Q: The target is the preprotein translocase subunit SecB from the Chryseobacterium group: MKKIDVNKFDADKLHFLSFKTIEENVSVPEFFNENLINEFDTTNKVDIAFNIEQKLIRAQFDIEVATISANEKEAKTNLKFVFIFKCDNMEELAKAQQKDAAEIDANLGFAVSAISHSTARGILLVKLSDNVFSDFILPIVKPKLPE

The starting nanobody is: DVQLVESGGGLVQAGGSLRLSCAASGFDNNYDAMYWGRQAPGKGREWVSGIDLFSGSTAYASSVKGRFTISRDNAKNTLYLQMNNLKPEDTALYYCVKADMFYREDDPEFSDFDYWGQGTQVTVSS

The predicted pose of the binder on its target:
């Protein structure tokens, strides 16, 4: 595997512009006892899209959290967040590909994904603080560099 | 705040063409996707085509791919569906729809949508 060419990515040129919650649902079964919760089952993903002309990057963070408990039925929550970034030197870091696909600098994609995940953790702490998911913390994910 | 007004439906013979329009307001190009749905007589609603307002990426149901083209005029906030080589099975009430996520061809997940227009009737005679 070739070494990543990192000379063009510059964090000072990446700007976090905005955030929006586009889905937020909590489902708690009747007679649910939150004291019986043992742990949480979590599924999440980040989807990244580009508007190269306007130098914008959209990261959509989707998460589902379910309780694992001694209750008969489990509680669930589903959230979706959208983050918008601007990259001042987008044209140096992203190239259009066939069928409107874009090839992007790995460090830019990595940074956007990592920032989105970390920001989502903070948002979840606030949004879930007053329901049965108040003890849930989105785990820290340590990225591994490819060889 | 969301307003979706479809027009351009009508009666057309098989093999013909129609262009549907949707005057749309109350959405955000950074966060919203738009698409066309349809409902044939006696059947449920189905998706037809979608466009991600952020990236311009488009998707089509397999039954219309190659015949229909979705597009948007950003200056006029108008969504279009160009329908070519129409078939009797395309007969349906066509809806403009605002969604909060982009649908993908290989894994489209449709839910009840936040906002559907009133619809415009397309009837294709044999």
């Amino acid at each position: 595997m070739k070494k990543i060419d990192v000379n063009k990515f510059d964090a000072d040129k990446l700007h976090f512009l905005s955030f929006k919650t586009i889905e937020e649902n909590v489902s708690v079964p009747e007679f649910f006892n939150e004291n019986l919760i043992n742990e949480f089952d979590t599924t999440n993903k980040v989807d990244i899209a580009f508007n190269i002309e306007q130098k914008l990057i959209r990261a959509q963070f989707d998460i589902e959290v379910a309780t694992i408990s001694a209750n008969e039925k489990e509680a669930k929550t589903n959230l979706k967040f959208v983050f918008i970034f601007k990259c001042d030197n987008m044209e140096e870091l992203a190239k259009a590909q066939q069928k409107d696909a874009a090839e992007i600098d790995a460090n830019l994609g990595f940074a956007v994904s990592a920032i989105s995940h970390s920001t989502a953790r903070g948002i979840l702490l606030v949004k879930l603080s007053d329901n049965v998911f108040s003890d849930f913390i989105l785990p820290i994910v340590k990225p591994k560099l490819p060889e | 705040d969301v307003q979706l007004v479809e027009s351009g439906g009508g009666l057309v013979q098989a093999g013909g063409s129609l262009r549907l329009s949707c005057a749309a307001s109350g959405f955000d190009n950074n966060y919203d996707a738009m698409y066309w749905g349809r409902q044939a007589p006696g059947k449920g609603r189905e998706w037809v085509s979608g466009i991600d307002l952020f990236s311009g990426s488009t998707a089509y149901a397999s039954s219309v791919k190659g015949r229909f083209t979705i597009s948007r005029d950003n200056a006029k906030n108008t969504l279009y569906l160009q329908m070519n080589n129409l078939k009797p099975e395309d007969t349906a009430l066509y809806y403009c729809v605002k969604a909060d996520m982009f649908y993908r061809e290989d894994d489209p997940e449709f839910s009840d949508f936040d906002y559907w227009g009133q619809g415009t009737q397309v009837t294709v005679s044999s």

A: All structures and outcomes here are computed predictions, and none has been confirmed by experiment.

Q: Numbering each chain sequentially, what does Asp100Ser in the binder's CDR3 do?

A: It is expected to enhance affinity, and it becomes the baseline. The aspartate rests against the target's Ile22, which the serine only grazes. Since no contact is added, the benefit may come from removing a charge beside a hydrophobic side chain.

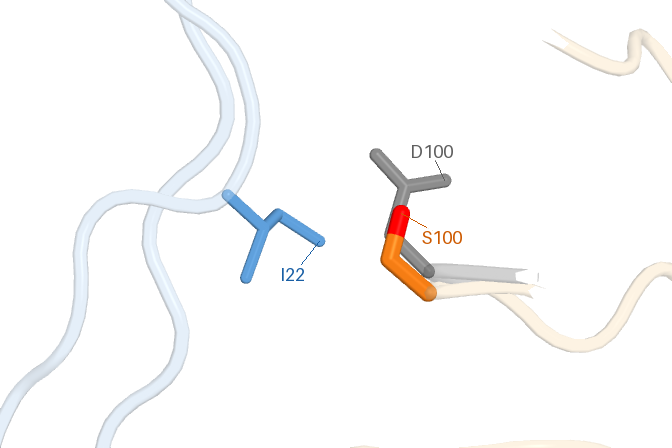
Asp100Ser is shown beside target Ile22, with the old side chain gray, the new one orange and target residues blue. These views use one predicted model apiece and draw its polar contacts as dashes; the text counts only contacts that most of the models share.

Q: What about Arg104Asp, also in CDR3?

A: This variant is less likely to bind, by the model, so the baseline stays. The arginine forms a salt bridge with the target's Asp47, while the aspartate finds no lasting partner. An acidic patch probably suits a positive side chain better than another acid.

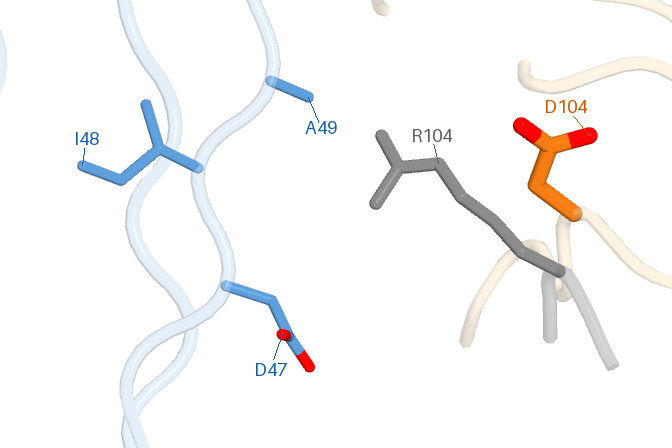
Arg104Asp is shown with target Asp47, Ile48 and Ala49.

Q: How does Tyr31Arg in CDR1 fare together with Phe54Met in CDR2?

A: The pair is expected to reduce affinity sharply and is dropped. In the baseline, Tyr31 hydrogen-bonds to the target's Ser18 and lies against Lys20, Val82 and Ile84. Phe54 nestles among the target's Ala49, Phe50, Asn51, Leu56, Ile57 and Arg58, with a backbone hydrogen bond to Asn51. The variant cannot be placed reliably on the target. Losing these broad aromatic surfaces is a plausible cause, but the effects of the edits cannot be separated.

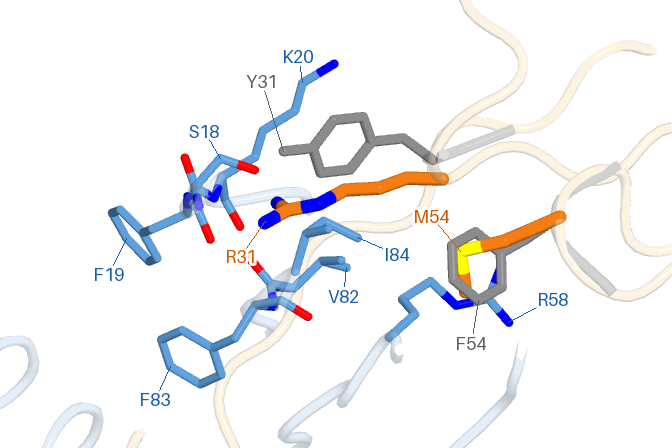
Tyr31Arg and Phe54Met are laid onto the earlier design's pose, near target Ser18, Lys20, Arg58, Val82 and Ile84.

Q: And Met101Gly in CDR3?

A: Predicted affinity is essentially unchanged, and the baseline keeps its methionine. That side chain leans on the target's Gln60 and Lys80, whereas glycine just brushes Ile22 and Gln60. Meanwhile, the binder's Ser100 settles against target Ile22 and its Arg104 against target Asp47, which may make up for the loss.

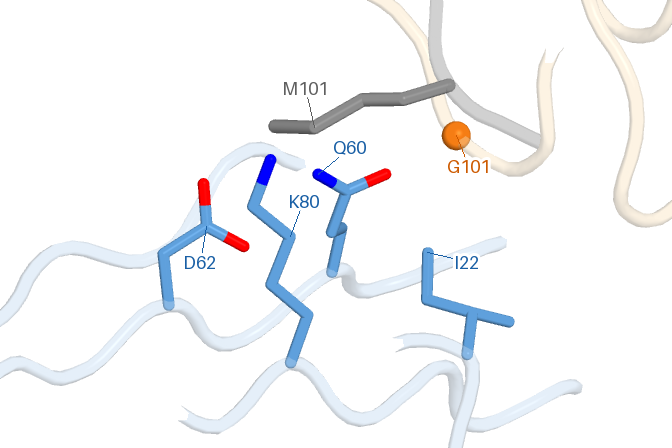
Met101Gly is shown with target Ile22, Gln60, Asp62 and Lys80.

Q: What happens with Ser55Arg and Ser57Glu in CDR2?

A: Together they are expected to reduce affinity, so neither is kept. Ser55 skims the target's Ala49 and Phe50, and arginine adds only a light touch on the target's Asp100. Ser57 grazes that same aspartate, but glutamate loses the contact, perhaps through repulsion.

Elsewhere, binder Asn30 gains a backbone hydrogen bond to target Arg58, and binder Tyr31 reaches target Phe19. However, the salt bridges from binder Asp52 to target Arg58 and from binder Arg104 to target Asp47 disappear, which may outweigh those gains.

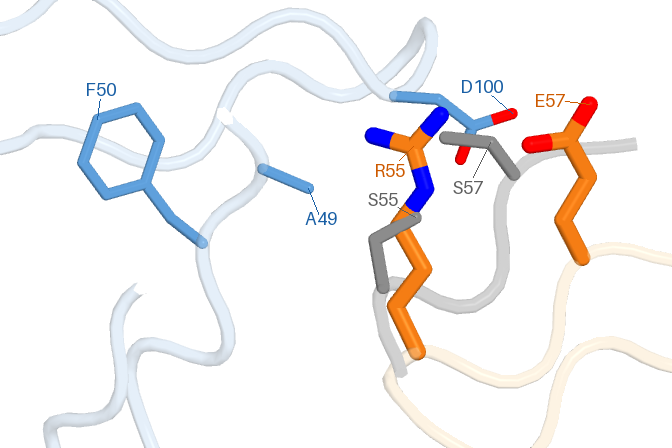
Ser55Arg and Ser57Glu are shown with target Ala49, Phe50 and Asp100.

Q: What does Pro108Phe in CDR3 do?

A: By the model, binding is about as likely as before, and the baseline stands. Neither residue holds a contact with the target. Binder Tyr103 gains a hydrogen bond to target Lys80 while binder Arg104 loses its salt bridge to Asp47, so these indirect changes may cancel.

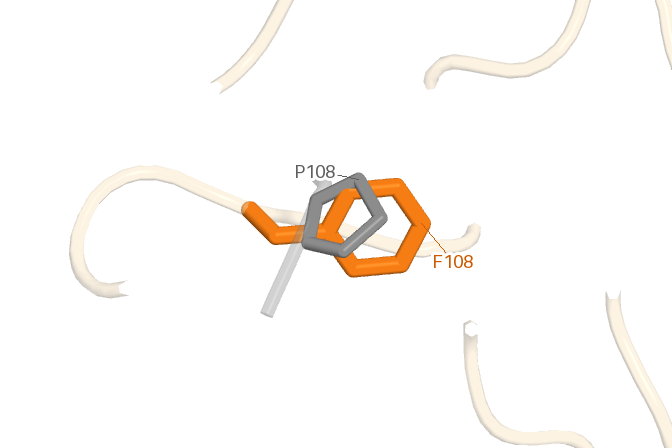
Pro108Phe is shown with no target residue close enough to be drawn.

Q: How about Arg104Tyr?

A: Tyrosine is expected to reduce affinity, so arginine stays. The salt bridge to the target's Asp47 gives way to glancing contacts with Ala49 and Arg58, and binder Met101 comes off target Lys80. With aspartate also unfavorable, this position seems to prefer a positive charge, for which bulk is no substitute.

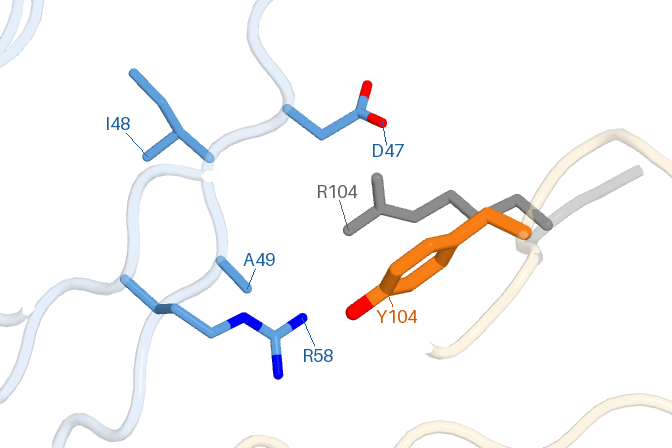
Arg104Tyr is shown with target Asp47, Ala49 and Arg58.

Q: What comes of Asn30Leu with Tyr31Thr in CDR1?

A: The model makes this variant more likely to bind, and both edits enter the baseline. Leucine keeps the asparagine's contact with the target's Ile84, a good match for a hydrophobic side chain, and adds a backbone hydrogen bond to Arg58. Threonine retains the target's Val82 but gives up the tyrosine's contacts with Ser18, Lys20 and Ile84. Binder Asp28 now forms a salt bridge with target Lys20. The gains apparently outweigh the losses, though neither edit can be credited alone.

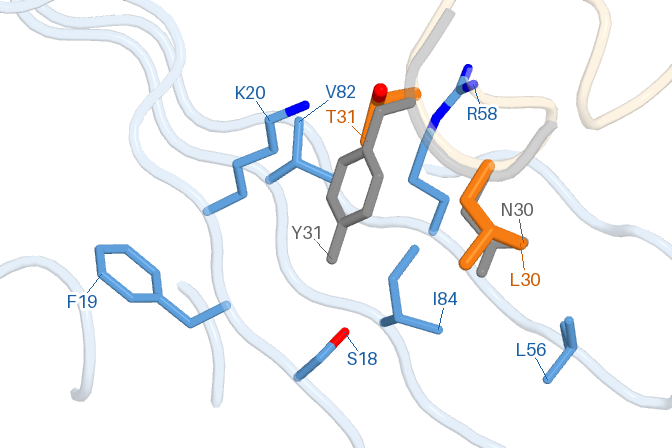
Asn30Leu and Tyr31Thr are shown with target Ser18, Lys20, Arg58, Val82 and Ile84.

Q: What about Phe54Lys in CDR2 with Glu105Arg in CDR3?

A: Binding becomes far less likely, by the model, and both edits are discarded. No dependable arrangement of the complex emerges. Glu105 has no stable target contact to lose, while Phe54 fills the site lined by the target's Ala49, Phe50, Leu56 and Ile57. Putting a charge into that largely nonpolar site, beside Arg58, is the likelier cause, although it is not tested alone.

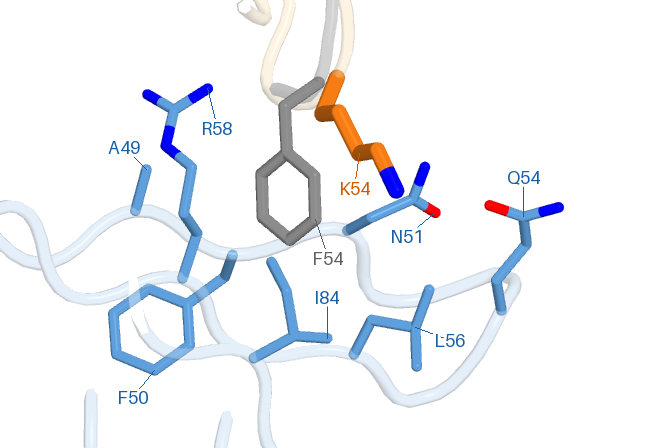
Phe54Lys is laid onto the earlier design's pose, near target Ala49, Phe50, Asn51, Leu56 and Arg58.

Q: How does Thr31Tyr do alongside Phe113Lys in CDR3?

A: This combination is expected to reduce affinity, leaving the baseline as it is. Threonine touches only the target's Val82, and tyrosine recovers Ser18, Lys20 and Ile84 as well. Phe113 makes no lasting target contact, and lysine merely brushes Ile22 and Glu23. The binder also loses the Asp28 salt bridge to Lys20, the Leu30 backbone bond to Arg58 and the Met101 contact with Gln60. Either edit could be responsible.

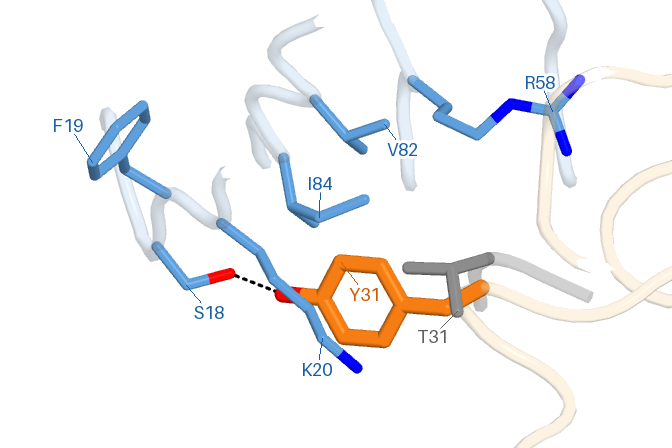
Thr31Tyr is shown with target Ser18, Lys20, Val82 and Ile84.

Q: And Thr31Tyr with Met101Gly and Asp107Ser in CDR3?

A: The variant is less likely to bind, by the model, and is set aside. Tyrosine again extends the reach from the target's Val82 to Ser18, Lys20 and Ile84, while binder Asp28 and Leu30 lose their bonds to Lys20 and Arg58. Glycine swaps methionine's packing against the target's Ile22, Gln60 and Lys80 for faint contact with Ile22 and Gln60. Neither residue at binder position 107 engages the target steadily. The lost contacts may together cost more than tyrosine restores.

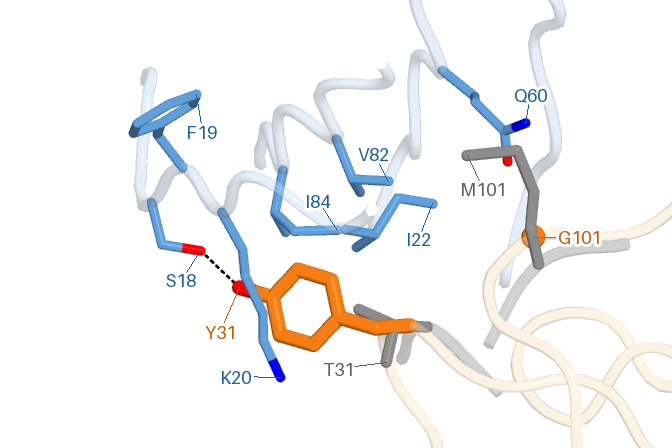
Thr31Tyr and Met101Gly are shown with target Ser18, Lys20, Ile22, Gln60, Val82 and Ile84.

Q: What about Thr31Tyr and Met101Gly with Pro108Phe?

A: These edits are expected to enhance affinity, and all three join the baseline. Positions 31 and 101 trade contacts just as in the previous variant, with the same losses at binder Asp28 and Leu30. This time, however, binder Ser100 presses against target Ile22, and binder Tyr103 against target Asp62 and Lys80.

Phe108, like the proline, stays clear of the target, so it may act through the shape of CDR3. Keeping Asp107 could also matter. Met101Gly and Pro108Phe each make little difference alone on an earlier baseline, so their effect seems to depend on context.

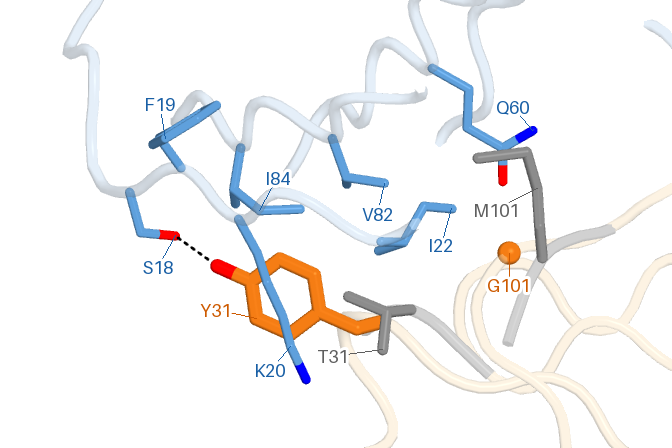
Thr31Tyr and Met101Gly are shown with target Ser18, Lys20, Ile22, Gln60, Val82 and Ile84.

Q: What does Tyr31Asn do?

A: It is expected to reduce affinity greatly, so tyrosine stays. Asparagine keeps the target's Val82 but loses the Ser18 hydrogen bond and the packing against Lys20 and Ile84. New links from binder Asp28 to target Lys20 and from binder Tyr103 to target Gln60 apparently fail to compensate. The ring seems valuable in this baseline, yet threonine makes much the same contacts as asparagine in an earlier favorable variant, so contacts do not fully explain the drop.

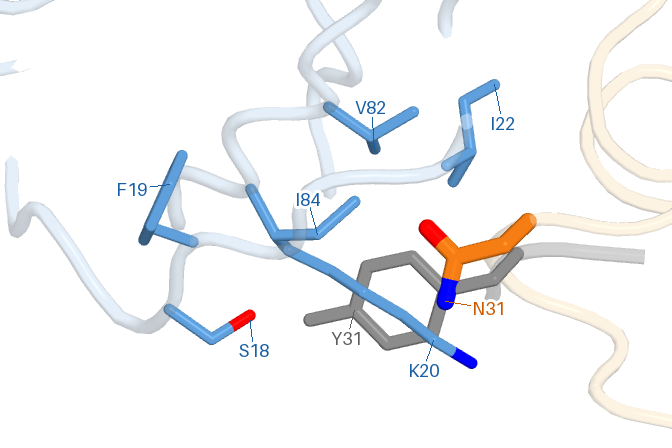
Tyr31Asn is shown with target Ser18, Lys20, Val82 and Ile84.

Q: How does Tyr103Arg in CDR3 fare?

A: By the model, it is much less likely to bind, and the baseline holds. Tyrosine hydrogen-bonds to the target's Asp62 and lies against both Asp62 and Lys80. Arginine instead forms a salt bridge with the target's Glu23, and binder Asp107 ends up near the like-charged target Asp62. The lost ring contacts and this repulsion probably outweigh the new ion pair.

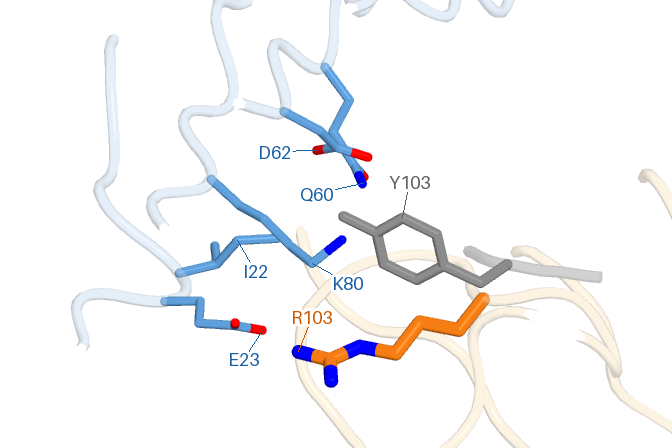
Tyr103Arg is shown with target Glu23, Asp62 and Lys80.

Q: What about Asn29Ser in CDR1 with Arg104Asp?

A: The pair is expected to reduce affinity and is not kept. Neither asparagine nor serine at position 29 has a steady target contact. In this baseline, Arg104 forms its salt bridge with the target's Asp100, and aspartate leaves that unpaired. Arg104Asp is also unfavorable alone on an earlier baseline, making it the probable cause.

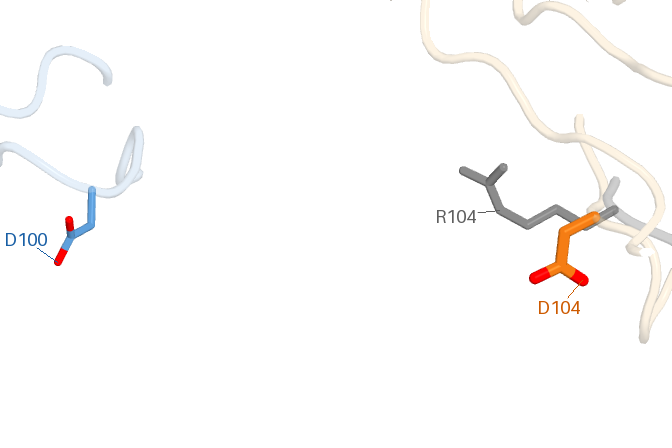
Arg104Asp is shown with target Asp100.

Q: Which design is best overall?

A: It is the one carrying Asn30Leu, Asp100Ser, Met101Gly and Pro108Phe, with Tyr31 restored. It is far more likely to bind than the start, by the model, although confidence in its predicted interface is only moderate.

Its sequence is: DVQLVESGGGLVQAGGSLRLSCAASGFDNLYDAMYWGRQAPGKGREWVSGIDLFSGSTAYASSVKGRFTISRDNAKNTLYLQMNNLKPEDTALYYCVKASGFYREDDFEFSDFDYWGQGTQVTVSS

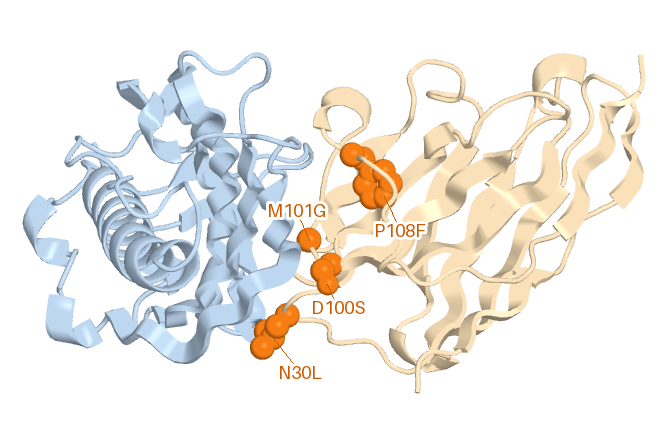
The whole final complex is shown with the target pale blue, the binder pale orange and the side chains that differ from the start as orange spheres.

Q: What does this target want from a binder?

A: The predictions favor aromatic side chains lying across the target's strands. Binder Tyr31 covers Lys20, Val82 and Ile84 and bonds to Ser18, while Tyr103 engages Asp62 and Lys80. Phe54 fills the site around Ala49, Phe50 and Leu56, though it is only ever replaced alongside another edit.

They also favor complementary charges, with binder Arg104 facing the target's Asp47 or Asp100. In the final model, binder Asp52 pairs with target Arg58 and binder Asp107 with target Lys45, while backbone hydrogen bonds join binder Thr58 to target Asp100 and binder Phe102 to target Gln60. Small, neutral serine suits binder position 100 beside target Ile22, whereas Leu30, Gly101 and Phe108 are favored only as parts of combinations.

The predictions argue against an acid or tyrosine at binder position 104, asparagine at 31, arginine at 103, the charged pair at 55 and 57, and combinations that remove Phe54. A new salt bridge is not enough to justify an edit that gives up a well-seated ring.